# Mutating a nanobody against a Kingella helix-turn-helix protein

The target is a DNA-binding helix-turn-helix protein from Kingella: MTTPTPPTPKQPRATKNKTTLSAQQRSAFRNQILRELWQGKLTQGQALKRLRIEMLGLKQAQFAKLVGISLPSLSNVENDRVVSVELINKAFKPFGVALSLVPMRFDEMEAMF

The starting binder is a nanobody (VHH): QLQLQESGPGLVKPSETLSLTCTVSGGSIDLGIYFWGWIRQPPGKGLEWIGHIFNDYLTKYNPSLENRVTISVDTSKNQFSLKLSSVTAADTAVYYCARMFIDDDADLVIDYRGQGTLVTVSS

The two are predicted to dock like this:
């Protein structure tokens, strides 16, 4: 037996939305966190946790459901445990980034753009 | 305040593509914790989730429809859309657009829904 169909969304009810950042504010904040990650000031797990909490305001259970991974898997990503590239890419997908191979030489990378 | 309104043809021929647009007013479809999606109700049946999109690129579709459905967002027009290809009479339904979010209990919840638009698939 398979359960391929997600549940029908529940009836609307009152919500307490904890964050109302504009698209520009969200993009600027995301870019700040990603720059800190690229600079080595944050680990991948630290960056994900900050994006989840500071940008989205979601608890781990809410975020795990958003990206379609288990709560233990999300915990592993946020604590910098060894996980698959697929899992990392799922976790970062809401923020518009994914792991990729890039040239190690700057001049070769610059020539591609 | 926030309002969602479906628009598109009410009659679609078999094998063609059903195309609907949801226009959002009284608020922005900016990125946040919200999903923008489509549900439908065939005559005499319950509601059926079609799919939703988060951050204009993270889509999830009902597996029974996923080969035929595309949901997209146009933030410049504050609209999102549904395309359902290769329609048959089984796709006749009232189609609703909706805003959704994941609540504190990790359930997906609709907080705003359009009035609905009937789409009939007929020759």
């Amino acid at each position: 037996m398979t359960t391929p169909t997600p549940p029908t969304p529940k009836q609307p009810r009152a919500t307490k939305n904890k964050t109302t950042l504009s698209a520009q504010q969200r993009s600027a904040f995301r870019n700040q966190i990603l720059r800190e990650l690229w600079q080595g000031k944050l680990t991948q797990g630290q960056a994900l946790k900050r994006l989840r909490i500071e940008m989205l305001g979601l608890k781990q259970a809410q975020f795990a459901k958003l990206v379609g991974i288990s709560l233990p898997s999300l915990s592993n990503v946020e604590n910098d445990r060894v996980v698959s590239v697929e899992l990392i890419n799922k976790a970062f997908k809401p923020f518009g980034v994914a792991l990729s191979l890039v040239p190690m030489r700057f001049d070769e990378m610059e020539a591609m753009f | 305040q926030l309002q969602l309104q479906e628009s598109g043809p009410g009659l679609v021929k078999p094998s063609e593509t059903l195309s609907l647009t949801c226009t959002v007013s009284g608020g922005s479809i900016d990125l946040g914790i919200y999903f923008w999606g489509w549900i439908r109700q065939p005559p005499g049946k319950g509601l059926e989730w079609i799919g939703h999109i988060f951050n204009d690129y993270l889509t999830k579709y009902n597996p029974s429809l996923e080969n035929r459905v595309t949901i997209s967002v146009d933030t410049s027009k504050n609209q999102f859309s549904l395309k359902l290809s290769s329609v048959t009479a089984a796709d006749t339904a009232v189609y609703y657009c909706a805003r959704m979010f994941i609540d504190d209990d990790a359930d997906l919840v609709i907080d705003y829904r359009g009035q609905g638009t009937l789409v009939t698939v007929s020759s």

The site combines the target's proline-rich N-terminal loop, including P4, P7, T8, K10 and P12, with a helical surface where hydrophobic L56, L66, P94 and F95 lie among polar R26, Q62 and K65. Numbering is sequential along each chain, with no antibody scheme.

All structures and changes in binding described here are computed, not measured. Each variant is compared with the reference, the best design so far. The first reference is the starting nanobody, which cannot be placed confidently on the target.

## D104->T

The CDR3 mutation D104->T is predicted to weaken binding. It removes a negative charge, but neither design has a reliable pose, so contacts cannot explain the result. D104 stays.

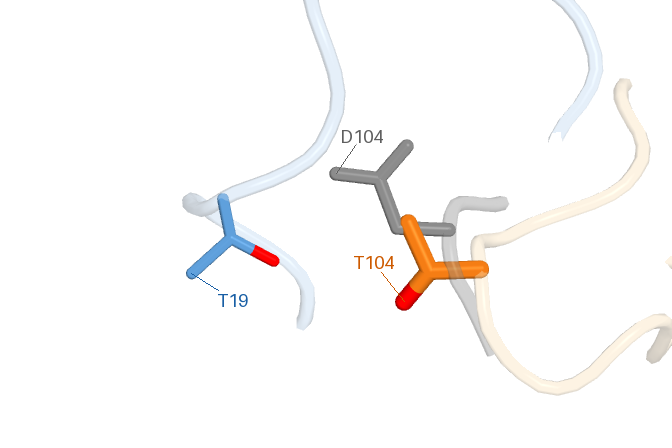
D104->T near target T19, with the old binder laid onto the new pose; close-ups show the old side chain in gray, the new one in orange and target residues in blue. These views use one predicted model apiece and draw its polar contacts as dashes; only those that persist from model to model count as bonds in the text.

## F35->L

In CDR1, F35->L is predicted to strengthen binding greatly. The nanobody now adopts a defined pose, with L35 against target L66. Leucine remains hydrophobic but is smaller than phenylalanine, so it may fit this helical surface where the rigid ring does not. This variant becomes the reference.

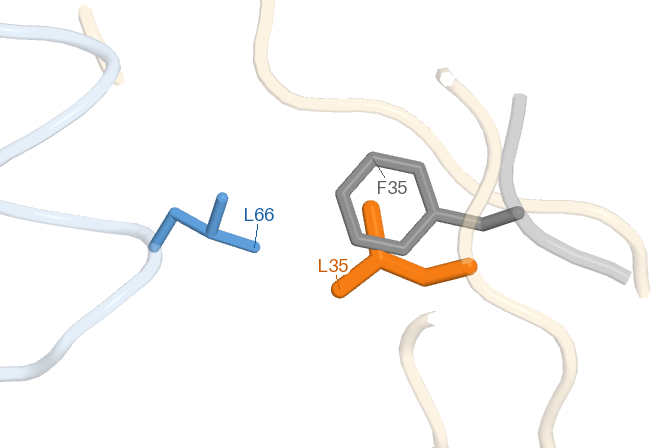
F35->L beside target L66.

## D30->S/I33->V/L58->S

Combining D30->S/I33->V in CDR1 with L58->S in CDR2 is predicted to weaken binding sharply. In the reference, D30 forms a salt bridge and a backbone hydrogen bond with target R26, I33 rests on target T19, and L58 covers target L66, V67 and K93. The variant has no dependable pose. Losing the charge or the hydrophobic bulk could be responsible, and none of the mutations is kept.

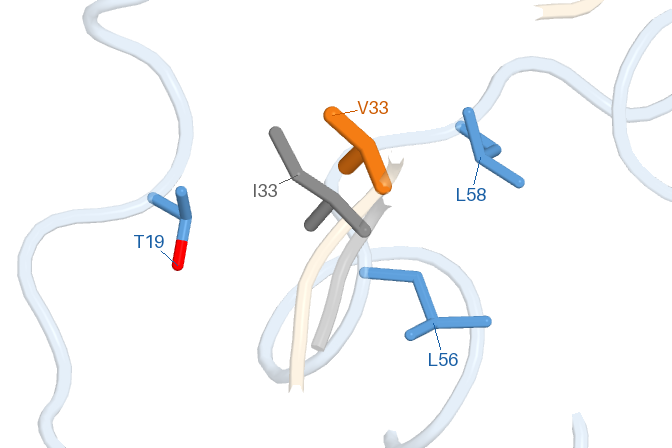
I33->V with target T19, L56 and L58, the variant laid onto the reference pose.

## L31->Y/L58->R/D111->M

Much weaker binding is predicted for L31->Y/L58->R/D111->M, which alters each CDR. Beforehand, the backbone of L31 bonds to target R26, L58 lies against target L66, V67 and K93, and D111 meets target P12. Afterwards, the placement is uncertain. Arginine plausibly suits a hydrophobic patch beside a lysine poorly, though its effect is not isolated. The reference stands.

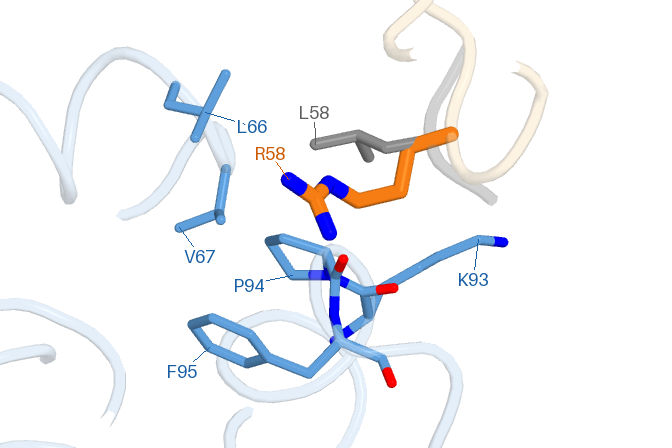
L58->R overlaid on the reference pose, among target L66, V67, K93, P94 and F95.

## F101->L/D103->I/Y112->W

The CDR3 variant F101->L/D103->I/Y112->W is predicted to weaken binding severely and is dropped. In the reference, F101 only grazes target K10, D103 forms a salt bridge with that lysine and a backbone hydrogen bond to target Q62, and Y112 sits on target P12. Isoleucine cannot pair with a charge, but with no trustworthy pose for the variant, any of the mutations could contribute.

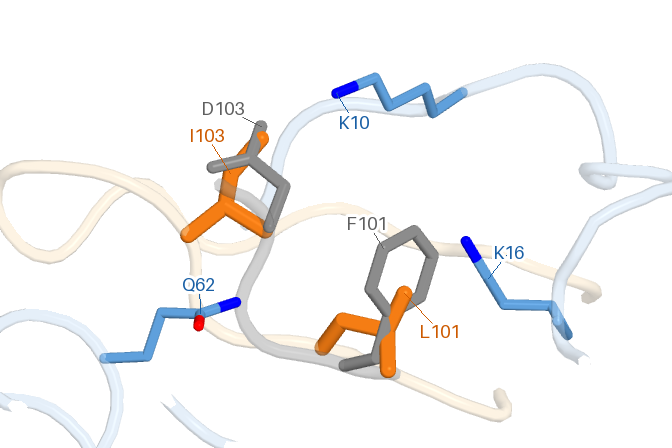
D103->I and F101->L overlaid on the reference pose, with target K10, K16 and Q62.

## M100->F

M100->F, in CDR3, is predicted to leave binding about the same. Either side chain lies against target P7, suggesting that this contact accepts different hydrophobic shapes. Elsewhere, binder D30 and I33 gain contact with target A23 and L56 respectively, while framework I39 loses target P7. The reference keeps methionine.

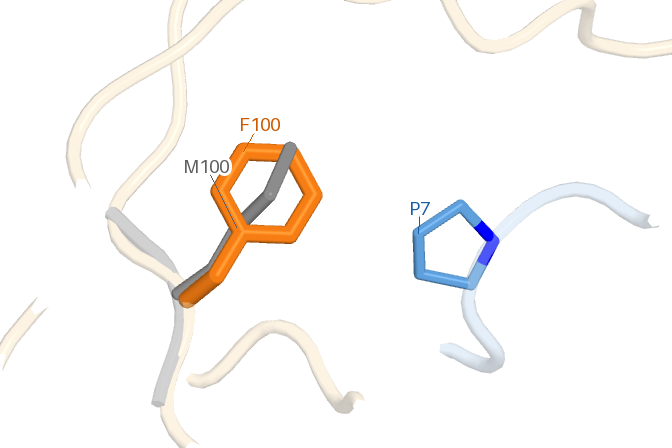
M100->F next to target P7.

## Y57->W

Predicted binding hardly changes with Y57->W in CDR2. Tyrosine contacts target F95 and G96; the larger tryptophan also reaches target K93 and P94 and hydrogen-bonds to the K93 backbone. However, binder D30 loses its backbone bond to target R26, and binder L58 leaves target V67. These losses may offset the gains, and Y57 remains.

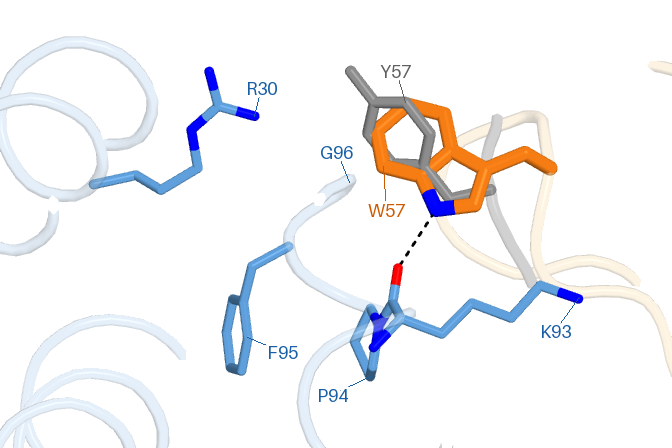
Y57->W with target R30, K93, P94, F95 and G96.

## G32->F/F101->Y/D111->Y

Together, G32->F in CDR1 and F101->Y/D111->Y in CDR3 are predicted to strengthen binding. Where glycine scarcely reaches target R26 and L56, F32 presses against both and against M55. Y111 extends the contact at target P12 to K10, Q11 and R13, with a hydrogen bond to R13. Binder position 101 stays peripheral.

Binder I33 also gains target R26, while D30 loses its backbone bond there and binder L58 loses target V67. The added aromatic surface probably helps, although no single mutation can be credited. All three enter the reference.

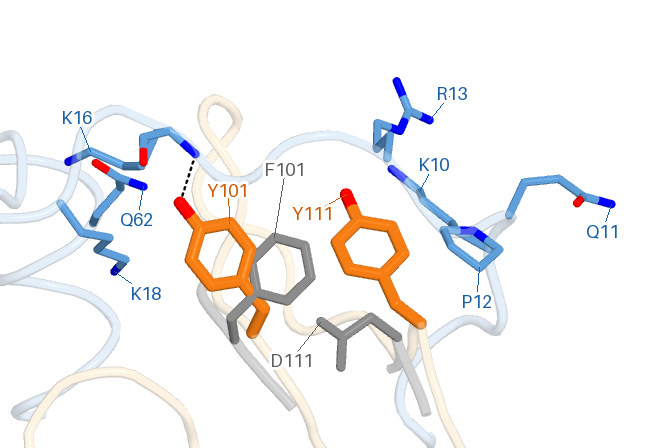
D111->Y and F101->Y with target K10 to R13, K16, K18 and Q62.

## Y57->N/L108->T/Y111->F

Y57->N/L108->T/Y111->F, spanning CDR2 and CDR3, is predicted to weaken binding greatly. The pose shifts. Binder position 57 trades target P94, F95 and G96 for K93. L108 had contacted target P7 and paired backbones with T8, whereas T108 merely brushes target K65. Binder position 111 moves from target K10 through R13 to P4.

Binder W49, P63 and M100 also lose their contacts with the N-terminal prolines. New contacts between binder A106 and target K65 apparently cannot replace this hold on the loop, and the variant is set aside.

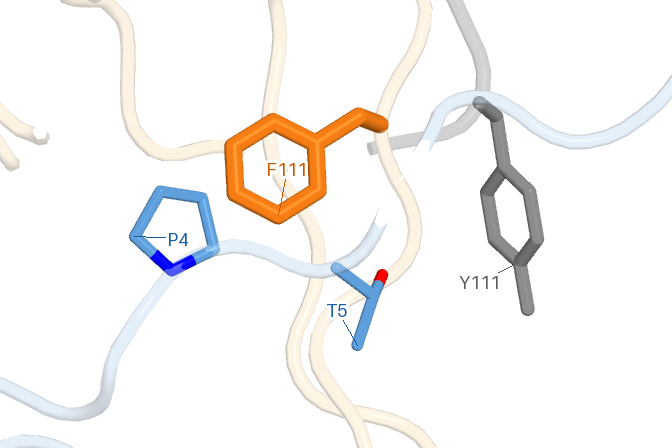
Y111->F near target P4 and T5, with the old binder laid onto the new pose.

## I33->V/Y34->H/D103->S

No appreciable change in binding is predicted for I33->V/Y34->H/D103->S. In CDR1, V33 draws back from target R26, and H34 loses the tyrosine's contact with target T15. In CDR3, S103 gives up the salt bridge to target K10 but bonds through its backbone to Q62.

Binder D104 also bonds to target Q62 and I110 reaches target P9, while Y111 loses target K10. The salt bridge thus seems replaceable in this setting. The reference is unchanged.

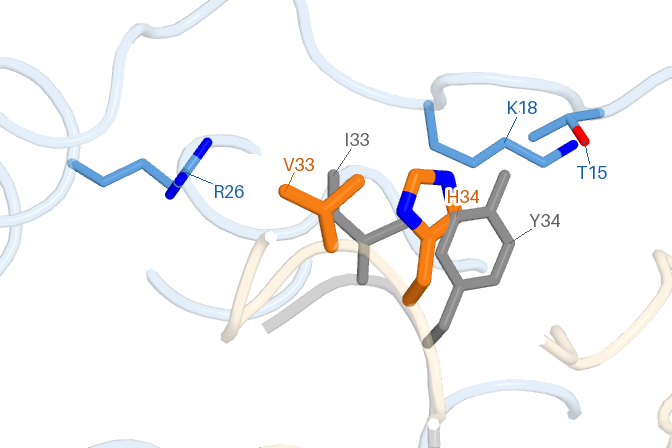
I33->V and Y34->H with target T15, K18 and R26.

## A106->E

On its own, A106->E in CDR3 is predicted to weaken binding substantially. Glutamate keeps alanine's contact with target A61 and adds a backbone hydrogen bond to target K65, so the contacts do not explain the loss. One possibility is the cost of partly shielding a charge from water. Alanine is retained.

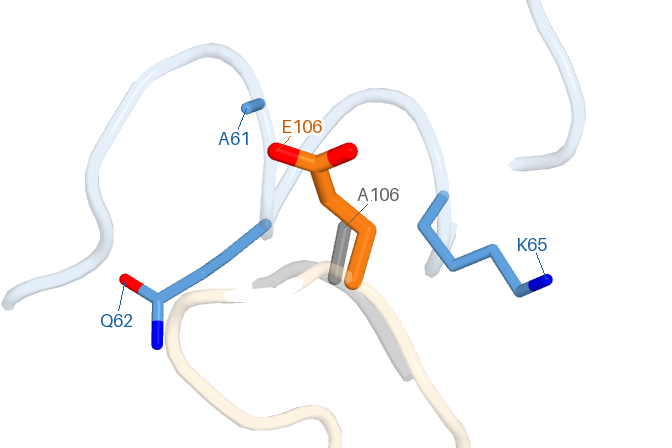
A106->E beside target A61, Q62 and K65.

## F54->V/Y111->R/Y112->A

Replacing aromatic residues through F54->V/Y111->R/Y112->A is predicted to weaken binding. In CDR2, F54 spans target L56, L66 and P94, but valine reaches only L66. In CDR3, R111 just skims target P12, giving up the tyrosine's broad contact and hydrogen bond, and A112 loses P12 altogether. Reduced packing on both parts of the site is a likely cause, and the mutations are discarded.

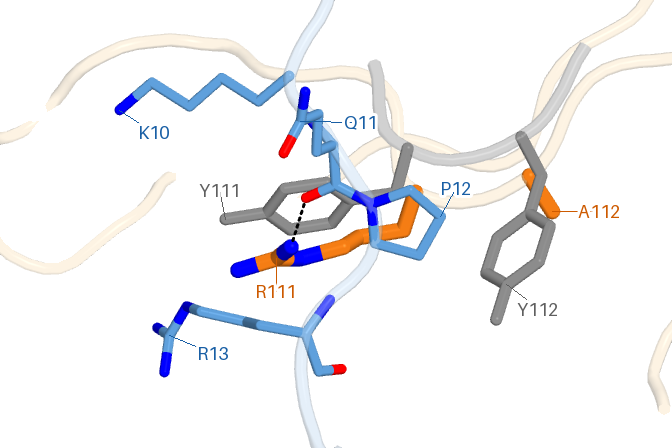
Y111->R and Y112->A with target K10, Q11, P12 and R13.

## L31->K/F54->I/D103->E

With a mutation in each CDR, L31->K/F54->I/D103->E is predicted to weaken binding sharply. In the reference, L31 lightly touches target R26, F54 sits among target L56, L66 and P94, and D103 pairs with target K10. The variant cannot be placed reliably. Preserving hydrophobicity at 54 and charge at 103 may not suffice when shape changes, or the new lysine may interfere. The reference holds.

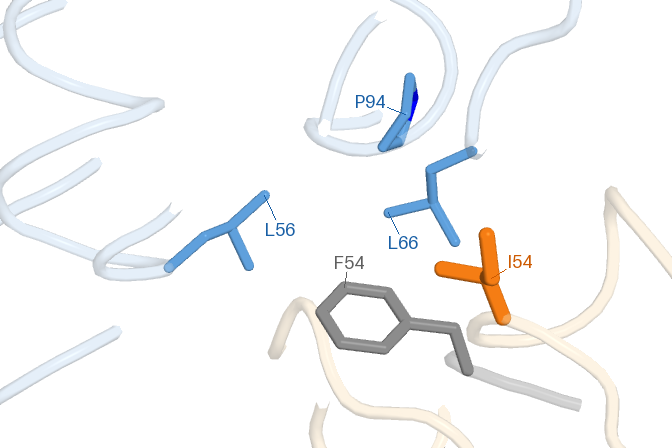
F54->I among target L56, L66 and P94.

## N55->V/I102->N

A large loss of binding is predicted for N55->V/I102->N. In the reference, N55 of CDR2 hydrogen-bonds to the backbone of target P94. I102 of CDR3 lies across target Q62, K65 and L66, with a backbone bond to Q62. Valine has no polar side chain, and asparagine offers little hydrophobic surface, so either could explain why no clear pose emerges. Neither is kept.

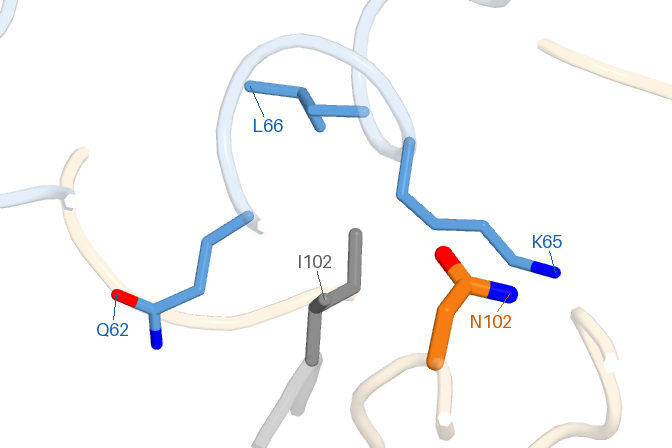
I102->N overlaid on the reference pose, with target Q62, K65 and L66.

## N55->D/Y111->D

N55->D/Y111->D, which restores the starting residue at 111, is predicted to strengthen binding. D55 rests against target P94 without the former hydrogen bond, and D111 retains only target P12. Binder F32 gains target F95 and Y34 gains target K18, while the D30 salt bridge and I33 contact with target R26 disappear.

These contacts do not readily explain the gain. Added negative charge may complement a site rich in lysine and arginine, but neither mutation is tested alone. Both pass into the reference.

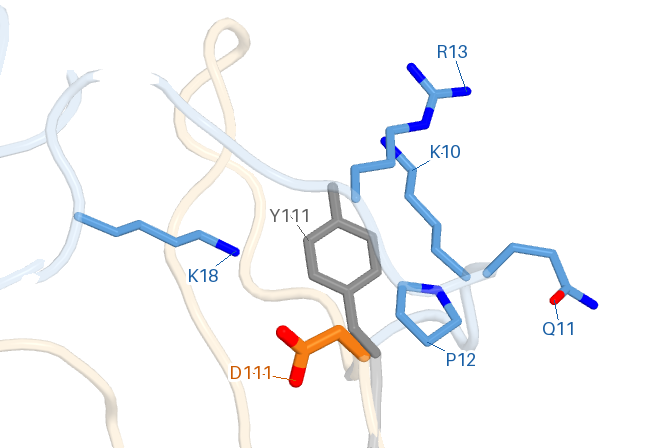
Y111->D with target K10 to R13 and K18.

## I110->M

The CDR3 mutation I110->M is predicted to leave binding essentially unchanged. Both residues contact target P7 and form backbone-to-backbone hydrogen bonds with T8 and K10, which may explain the tolerance. Methionine adds target P9 and framework W49 gains target P6, while binder Y34 loses target K18. Isoleucine stays.

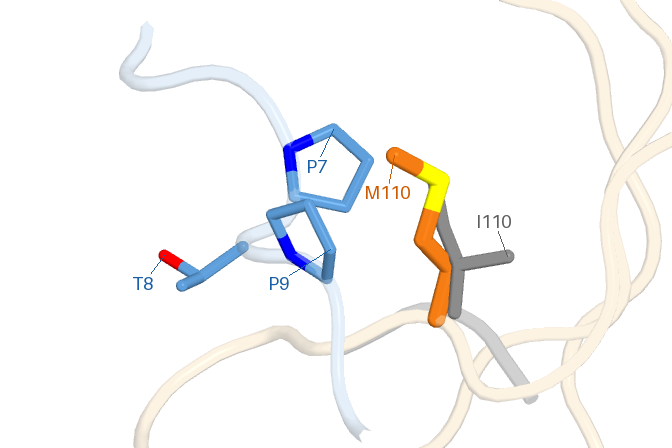
I110->M alongside target P7, T8 and P9.

## The resulting nanobody

The best design carries G32->F/F35->L/N55->D/F101->Y: QLQLQESGPGLVKPSETLSLTCTVSGGSIDLFIYLWGWIRQPPGKGLEWIGHIFDDYLTKYNPSLENRVTISVDTSKNQFSLKLSSVTAADTAVYYCARMYIDDDADLVIDYRGQGTLVTVSS

It is predicted to bind far more strongly than the start, although confidence in its modelled interface is only moderate.

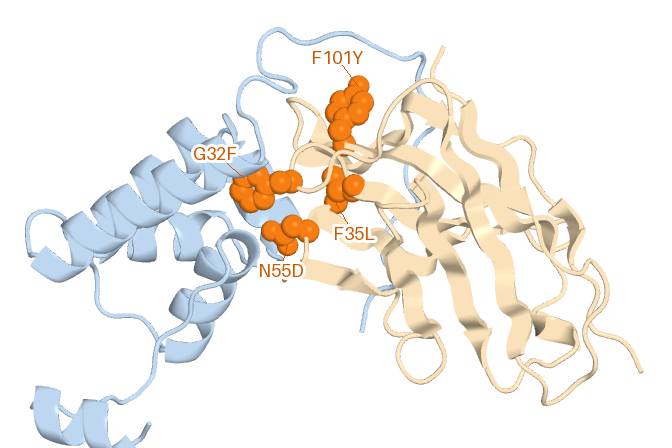
The whole final complex, with the target pale blue, the binder pale orange and side chains that differ from the start as orange spheres.

## What this target wants from a binder

On the target's helical surface, the predictions favor broad hydrophobic coverage. Binder F32, F54 and Y57 supply aromatic rings around target L56, P94 and F95, while binder L58 and I102 supply aliphatic bulk at target L66. Leucine at binder position 35 is the only gain traced to a single mutation. It is not among the final contacts, so its role may partly be to shape the binder.

Along the target's N-terminal loop, the predictions favor backbone pairing through binder L108 and I110, with the target's prolines covered by M100, Y112 and framework residues such as W49. Phenylalanine at 100 and methionine at 110 are tolerated, as is tryptophan at 57, without a predicted benefit.

Charge appears to depend on position: aspartates at binder 55 and 111 are favored together, and aspartate is preferred to threonine at 104 in the starting design, but alanine is much preferred to glutamate at 106. The predictions also argue against shrinking binder F54 or Y57, or making L58, I102 or L108 polar, though that evidence comes from combined mutations. They favor keeping both the helices and the loop engaged over simply adding contacts.